An arginine on a surface loop marks this site on the regulator of chromosome condensation from Rotaria magnacalcarata. Framework and loop residues of the starting nanobody gather around it, and beside it lies a largely nonpolar patch formed by strands and loops.

Target sequence: MIWKQISMGAEHACALTDDGIVYVWGSNDDGQCGQPSKVETVPTPRELRLDNPINAISCGYYHTALVDENGRLLLFGNNEDRQLGRSMPDKFAGPMPVSIPDKVKAVACGNQHTVVLTVNGEVLVSGMK

Starting nanobody: QVQLVESGGGLVQAGGSLRLSCAASGFTSSSATFGWYRQAPGKEREFVAAILWRDGYTYYADSVKGRFTISRDNAKNTVYLQMNSLKPEDTAVYYCAVELPGFTRTGLSDLYWGQGTQVTVSS

Predicted structure:
């Protein structure tokens, strides 16, 4: 197993393997580990089951962003500041694909916002800046 | 002006099926996300299913996976929710919603709701 990327939030973390598998651990109080709401904490790295391999990861304070092999942005965790690109719900544990005009090339999470770079060079944002 | 009109609700026995429709007008963005939400009496509105308008990608709440299917008809600007294997706990008012792009250069977006359609599942 070859690790490609790691990222940490305030109380959670994610790691990405070279073949696109994501592991998550830490707090899930807001769904930031992509687990059902009854799961409060993921104490050891857990594989996140997804439809497609992942190319990039980024953690904000209480949310998680993934970019899949097709350039699709997936988000989960806290959304009280619209950091998941939607007005509702205030948090979401299942990976939520988000519609963006072009394929996503890169993602970076701030504490309470999400920034994406599209393949056409456009910078798009959602959340509290 | 974006308008959403739901239809197809009604009374059905447990184990039955219903198909909800959401006719949309007045939107121009291919980056829109359409969703179905529901609210039972005394409970908060909860997410059911969503579909990305551009490519038809779908996602579902865990409670409905395998039983409900969201779909679209681009020519009719209509989104559907096929609900199979209905249970009494699926009883709720079902709302269609559309959110115009949540990721923008400014971070501003718009959310529009329909009036809702009642679904009642008897045991």
């Amino acid at each position: 197993m070859i690790w490609k990327q790691i990222s940490m939030g305030a109380e959670h973390a994610c790691a990405l393997t070279d073949d696109g598998i994501v592991y998550v651990w830490g707090s899930n109080d807001d769904g930031q580990c992509g687990q059902p709401s009854k799961v409060e904490t993921v104490p050891t790295p857990r594989e996140l089951r997804l439809d497609n391999p992942i190319n990039a990861i980024s953690c904000g304070y209480y949310h998680t962003a993934l970019v899949d092999e097709n350039g699709r942005l997936l988000l989960f965790g806290n959304n009280e500041d619209r950091q998941l690109g939607r007005s509702m719900p205030d948090k979401f544990a299942g990976p939520m694909p988000v519609s963006i005009p072009d394929k996503v090339k890169a993602v970076a999470c701030g504490n309470q916002h999400t920034v994406v770079l599209t393949v056409n060079g456009e910078v798009l944002v959602s959340g509290m800046k | 002006q974006v308008q959403l009109v739901e239809s197809g609700g009604g009374l059905v026995q447990a184990g039955g099926s219903l198909r909800l429709s959401c006719a949309a007008s007045g939107f121009t963005s291919s980056s829109a996300t359409f969703g179905w939400y529901r609210q039972a009496p005394g409970k908060e509105r909860e997410f059911v299913a969503a579909i990305l308008w551009r490519d038809g990608y779908t996602y579902y709440a865990d409670s409905v996976k395998g039983r409900f299917t969201i779909s679209r008809d681009n020519a009719k600007n209509t989104v559907y929710l096929q609900m199979n294997s209905l249970k009494p706990e699926d009883t709720a008012v079902y709302y269609c919603a559309v959110e115009l792009p949540g990721f923008t250069r400014t971070g501003l977006s718009d959310l529009y709701w329909g009036q809702g359609t009642q679904v009642t599942v008897s045991s």

Every structure here is predicted, and every verdict on binding is computed from those structures rather than measured. Numbering runs sequentially along each chain, without an antibody scheme. The arginine is target R86. Each variant edits the incumbent, the best binder so far.

## Variant 1: E99S

Binder E99, in CDR3, forms salt bridges with target R82 and R86 and hydrogen-bonds to target S87. With E99S, the binder is predicted to bind the target less avidly. The model finds no reliable pose, plausibly because serine has neither the charge nor the reach to pair with the arginines.

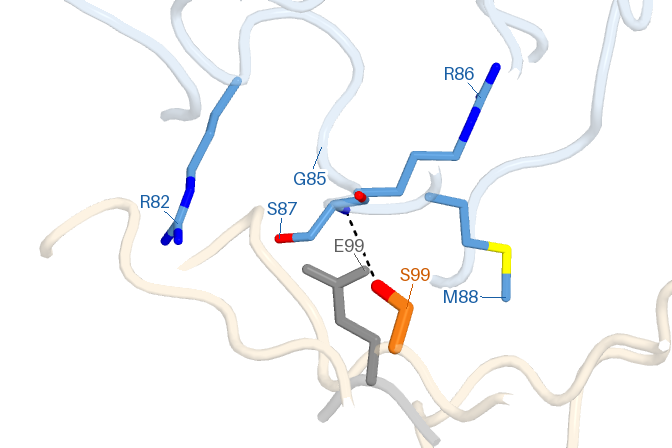
E99S near target R82, R86 and S87, with the old side chain gray, the new one orange and target residues blue. In every panel, a dashed line is a polar contact in that particular model; the text goes by what most predictions agree on, which may be fewer bonds.

## Variant 2: G102P

Binder G102, in CDR3, offers only a backbone hydrogen bond to target S126. Computed for G102P: tighter binding to the target. Proline keeps that bond and adds contact with target G85, V98 and S99, although a few hydrogen bonds elsewhere lapse. Its ring probably fills vacant space while stiffening the loop. This variant becomes the incumbent.

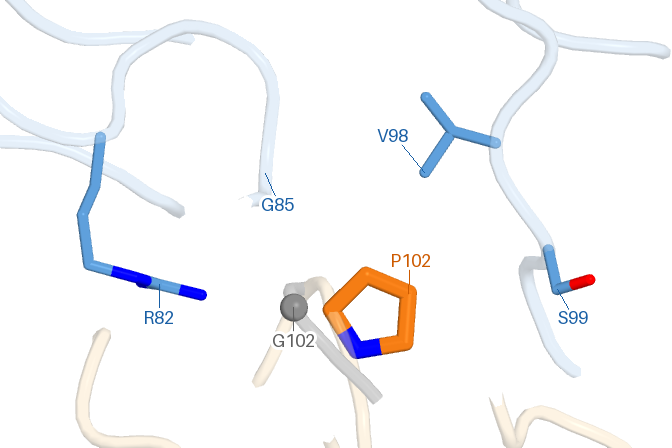
G102P beside target G85, V98 and S99.

## Variant 3: F103V

Binder F103, in CDR3, nestles in a pocket that includes target L73, L75, V98, I100, V116 and L124. The F103V variant is expected to bind much less strongly. No dependable pose emerges. Valine is nonpolar too, but seems too small to fill the space the ring occupies.

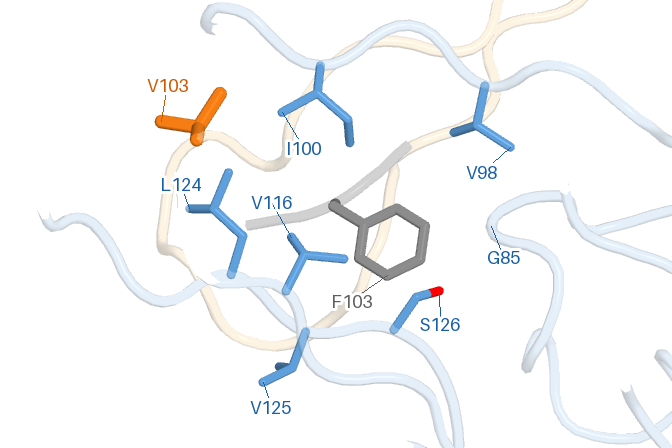
F103V laid onto the earlier pose, among target V98, I100, V116 and L124.

## Variant 4: E99D and S109Q

In CDR3, binder E99 pairs with target R82 and R86, while binder S109 grazes target R82. With E99D and S109Q, the modelled binder holds the target less avidly. Q109 gains a hydrogen bond to target S126, and D99 still reaches the backbone of target S87, but both salt bridges vanish. The shorter acid is the likelier cause, though the edits are not separated.

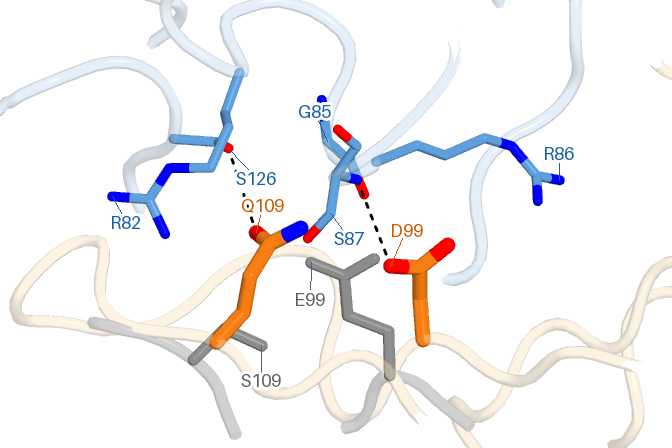
E99D and S109Q with target R82, R86, S87 and S126.

## Variant 5: P102V

Binder P102 rests against target G85, V98 and S99. Computed for P102V: much weaker binding to the target. The complex has no trustworthy pose. Since both glycine and proline are accommodated, the loop may need a backbone shape, or a tight clearance, that branched valine suits poorly.

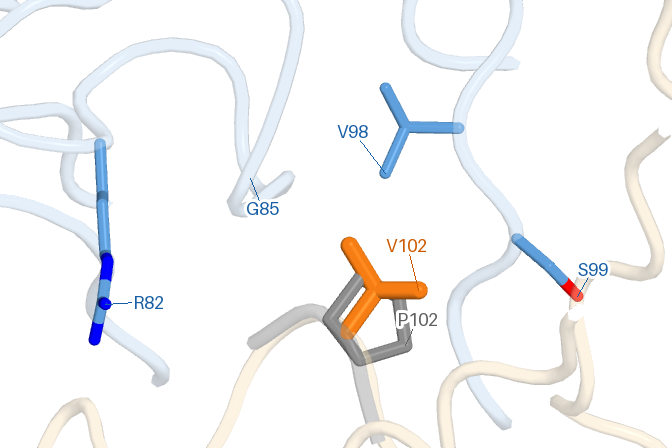
P102V near target G85, V98 and S99.

## Variant 6: S31M and R105F

Binder S31, in CDR1, brushes target S99 and P101, and binder R105, in CDR3, forms a salt bridge with target E122. The variant with S31M and R105F is predicted to bind far less strongly. Its placement is uncertain. Phenylalanine cannot keep the ion pair and methionine may crowd the interface, so either could be responsible.

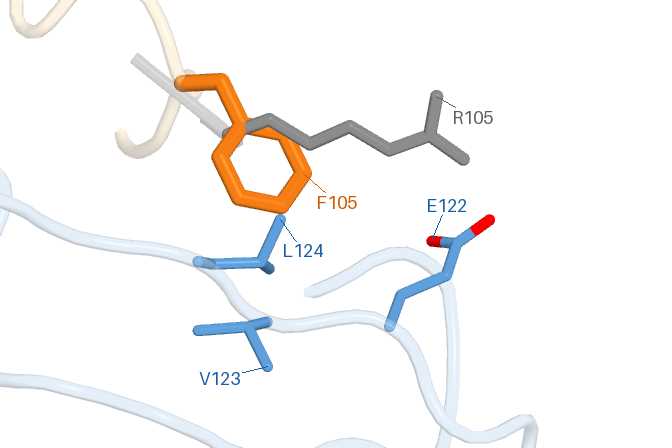
R105F near target E122, V123 and L124.

## Variant 7: F103N

Binder F103 fills the pocket lined by target L73, L75, I100 and V116. With F103N, the binder is expected to bind far less avidly. Asparagine makes no lasting contact, and the binder shifts, bringing its L108 against target R82. A small polar amide presumably gains little among these hydrocarbon side chains. Together with the valine result, this suggests a need for nonpolar bulk.

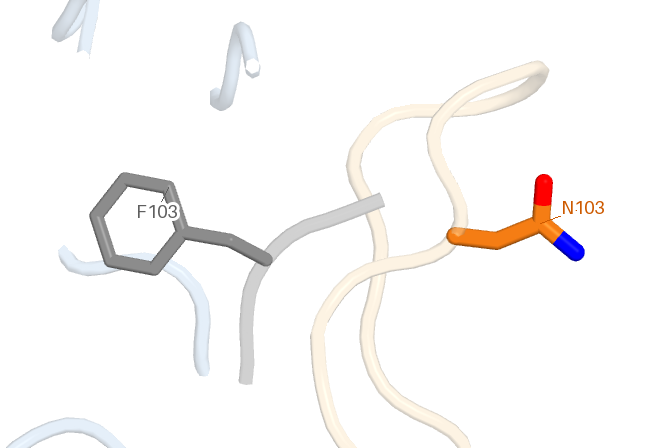
F103N with the old binder laid onto the new pose, where no target residue is close enough to draw.

## Variant 8: L52F and R54H

In CDR2, binder L52 leans on target P97, and binder R54 lightly touches target I100 and P101. Computed for L52F with R54H: weaker binding to the target. F52 spreads across target R72, P97, V98 and S99, but H54 makes no stable contact, and the binder's framework loses touch with target M88 and P89. The larger ring may nudge the binder aside, or histidine may lack the reach of arginine.

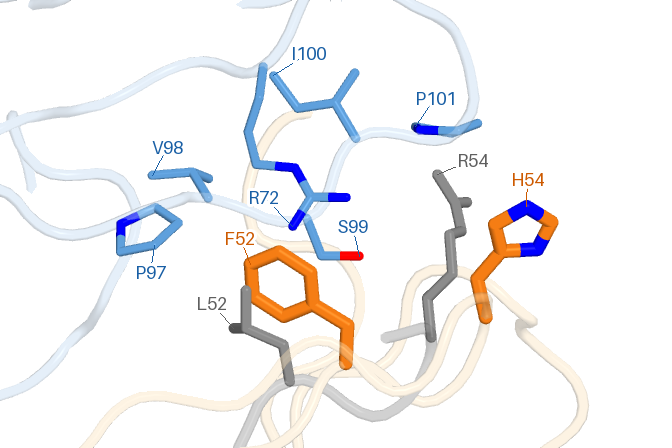
L52F and R54H along target R72 and P97 to P101.

## Variant 9: Y57E and T104W

Binder Y57, in CDR2, lies against target R72 and P97. Binder T104, in CDR3, shares a backbone hydrogen bond with target V125. The variant with Y57E and T104W is predicted to bind much less strongly. The pose changes: W104 enters the pocket that binder F103 fills in the incumbent, and E57 finds no steady partner. A second aromatic residue may compete for the pocket at the expense of the wider interface.

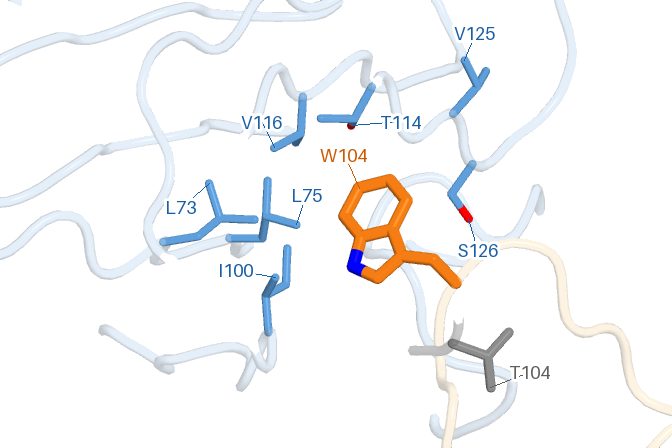
T104W among target L73, L75, I100 and V116, with the old binder laid onto the new pose.

## Variant 10: E99I and G107H

Binder E99 links target R82, R86 and S87, while binder G107, also in CDR3, skims target R82 and V125. With E99I and G107H, the modelled binder holds the target much less avidly. The prediction settles on no convincing arrangement. Isoleucine removes the charge, as serine does, and histidine may add unwelcome bulk.

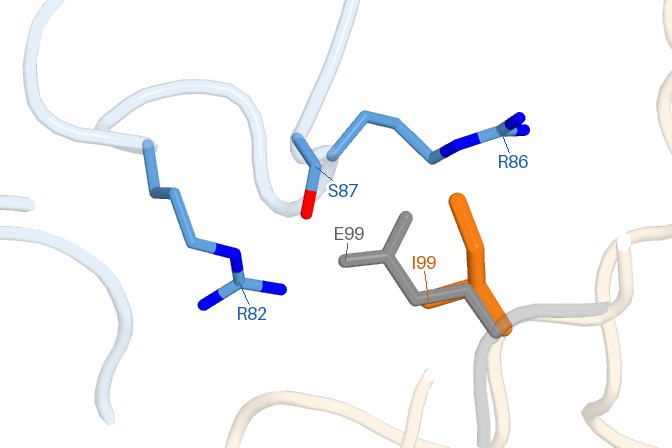
E99I laid onto the earlier pose, beside target R82, R86 and S87.

## Variant 11: S31T and Y57R

Binder S31 only just meets target S99 and P101, and binder Y57 covers target R72 and P97. Computed for S31T with Y57R: much tighter binding to the target. T31 now packs against target S99 and P101, plausibly through its added methyl group, and binder T33 gains a hydrogen bond to target R86. R57 retains the tyrosine's packing despite the like charge of target R72. Arginines can stack, but the contacts do not fully explain so large a gain, and neither edit can take sole credit. Both pass into the new incumbent.

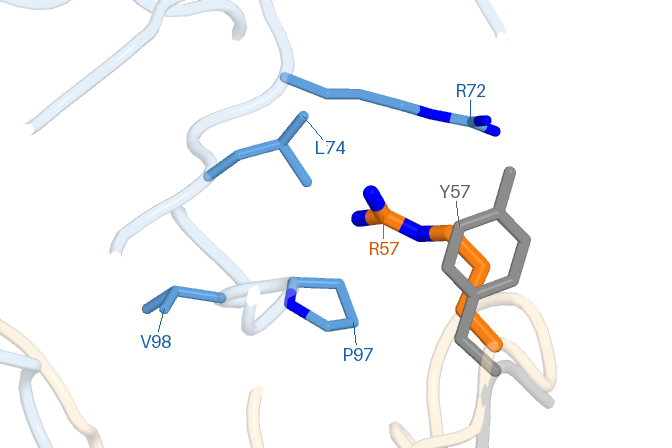
Y57R beside target R72, L74 and P97.

## Variant 12: R57Y and L111S

Binder R57 sits against target R72 and P97, and binder L111, in CDR3, grazes target S87. The variant with R57Y and L111S is expected to bind less strongly. Y57 keeps the packing and hydrogen-bonds to target D51, but binder T33 loses its bond to target R86. S111 remains peripheral. This hints that arginine contributes at position 57, though the second edit clouds the comparison.

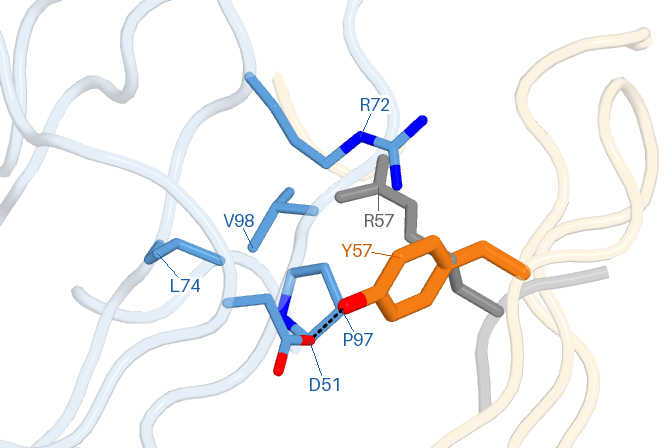
R57Y near target D51, R72 and P97.

## Variant 13: T58N and E99D

Binder T58, in CDR2, is in slight contact with target P97. Binder E99 here forms a salt bridge with target R82 and contacts target R86 and S87. With T58N and E99D, the binder is predicted to bind less avidly. N58 has no consistent contact, and D99 pairs with target R86 instead of R82. Both aspartate variants give up target R82, suggesting that glutamate's length matters, although neither tests aspartate alone.

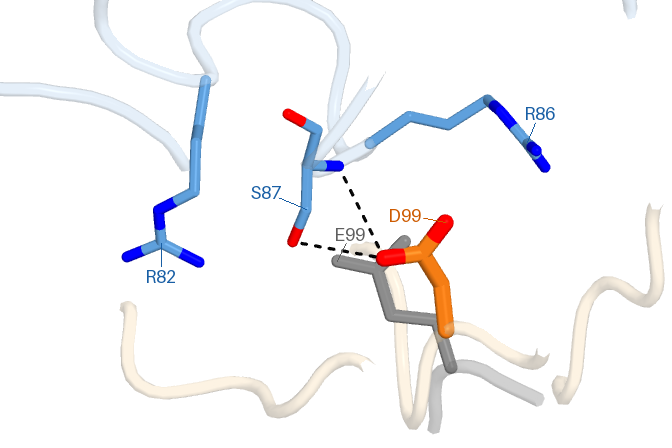
E99D with target R82, R86 and S87.

## Variant 14: R54L and T104W

Binder R54 now hydrogen-bonds to the backbone of target I100 and P101, and binder T104 to that of target V125. Computed for R54L with T104W: far weaker binding to the target. Leucine cannot supply arginine's hydrogen bonds and loses contact. W104 again occupies the pocket in a different pose. The recurrence implicates tryptophan and shows how a well-packed residue can accompany a poorer prediction overall.

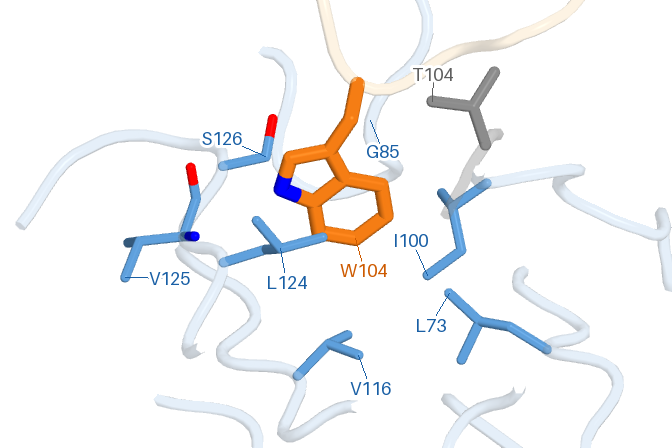
T104W among target L73, I100, V116 and L124, with the old binder laid onto the new pose.

## Variant 15: R57E and G107V

Binder R57 contacts target R72 and P97, while binder G107 lies just within reach of target R82 and V125. The variant with R57E and G107V is expected to bind far less strongly. No credible pose is found, although an acid near target R72 might look attractive. Glutamate may lack the flat packing surface of arginine or tyrosine, or valine may strain the loop at a position suited to glycine.

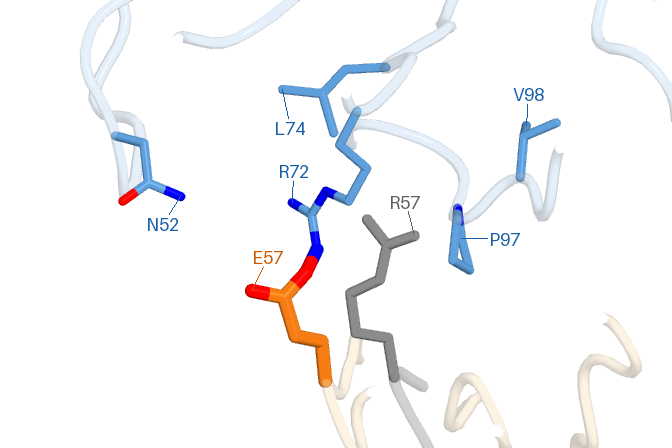
R57E near target R72, L74 and P97.

## Variant 16: P101A and L111N

In CDR3, binder P101 makes glancing contact with target R82, as binder L111 does with target S87. With P101A and L111N, the binder is predicted to bind more avidly. The backbone of A101 hydrogen-bonds to target R82, and that of binder P102 to target S126, while binder T33 loses its bond to target R86. N111 stays at the margin. Removing this proline may let the loop settle closer, though the edits are not tested apart. The pair is carried forward as the incumbent.

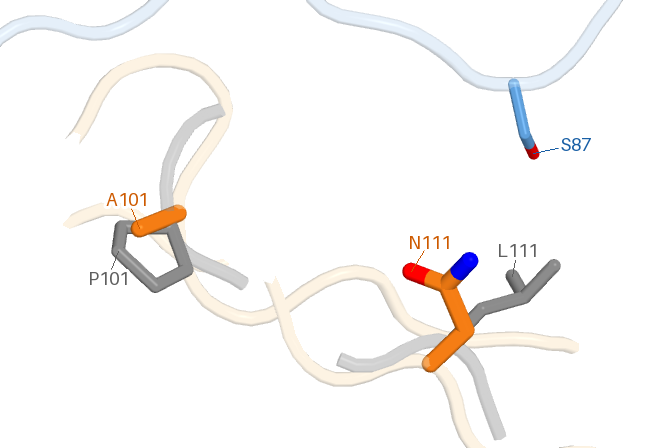
P101A and L111N, with target S87.

## Variant 17: T31R and D55A

Binder T31 fits against target S99 and P101, and binder D55, in CDR2, brushes target R72. Computed for T31R with D55A: much weaker binding to the target. R31 touches only target P101, and A55 has no persistent contact. Binder L52 slips from target V98 and S99, and binder R54 loses its bond to target I100. The long arginine may displace CDR2, or the lost acid may have offset nearby positive charges.

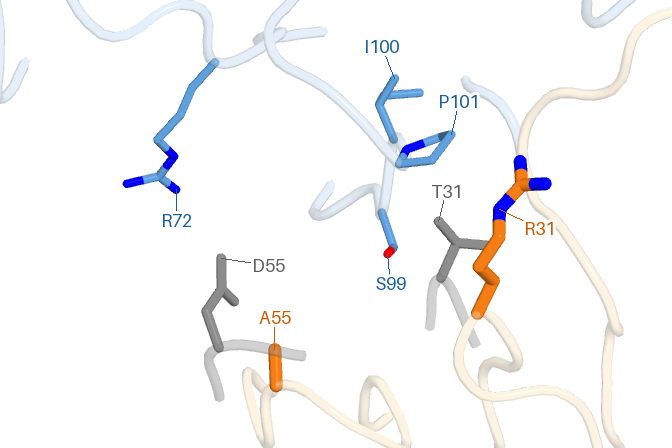
T31R and D55A near target R72, S99, I100 and P101.

## What the target favors

The best design is variant 16, which carries S31T, Y57R, P101A, G102P and L111N. It is predicted to bind much more strongly than the starting nanobody, with a confidently modelled interface.

Final nanobody: QVQLVESGGGLVQAGGSLRLSCAASGFTSSTATFGWYRQAPGKEREFVAAILWRDGRTYYADSVKGRFTISRDNAKNTVYLQMNSLKPEDTAVYYCAVELAPFTRTGLSDNYWGQGTQVTVSS

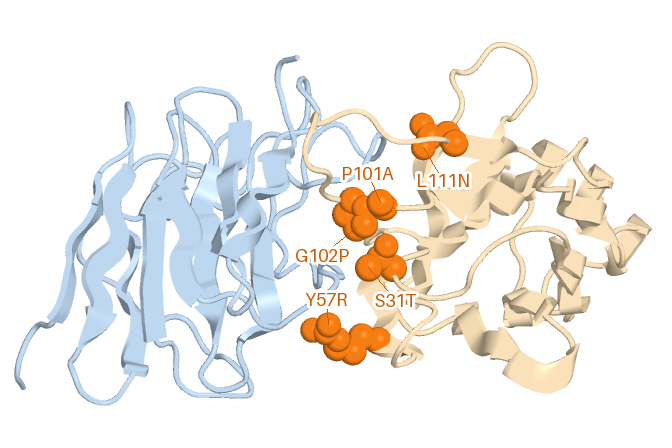
The final complex, with the target pale blue, the binder pale orange and side chains that differ from the start as orange spheres.

The predictions favor two anchors in CDR3: an aromatic ring at binder position 103 for the pocket around target L73, L75, I100 and V116, and a glutamate at binder 99 to reach target R82 and R86. Between them, proline suits binder 102 and, less certainly, alanine suits binder 101, leaving the backbone to bond with target R82 and S126.

Around this core, paired edits favor a compact threonine at binder 31 against target S99 and P101, arginine at binder 54 for the backbone of target I100 and P101, and arginine at binder 57 over target R72 and P97.

The predictions argue against small side chains at binder 103, neutral or shorter ones at 99, and valine at 102. On evidence from paired edits only, they also discourage tryptophan at binder 104, glutamate at 57, long side chains at 31 and added bulk at 107.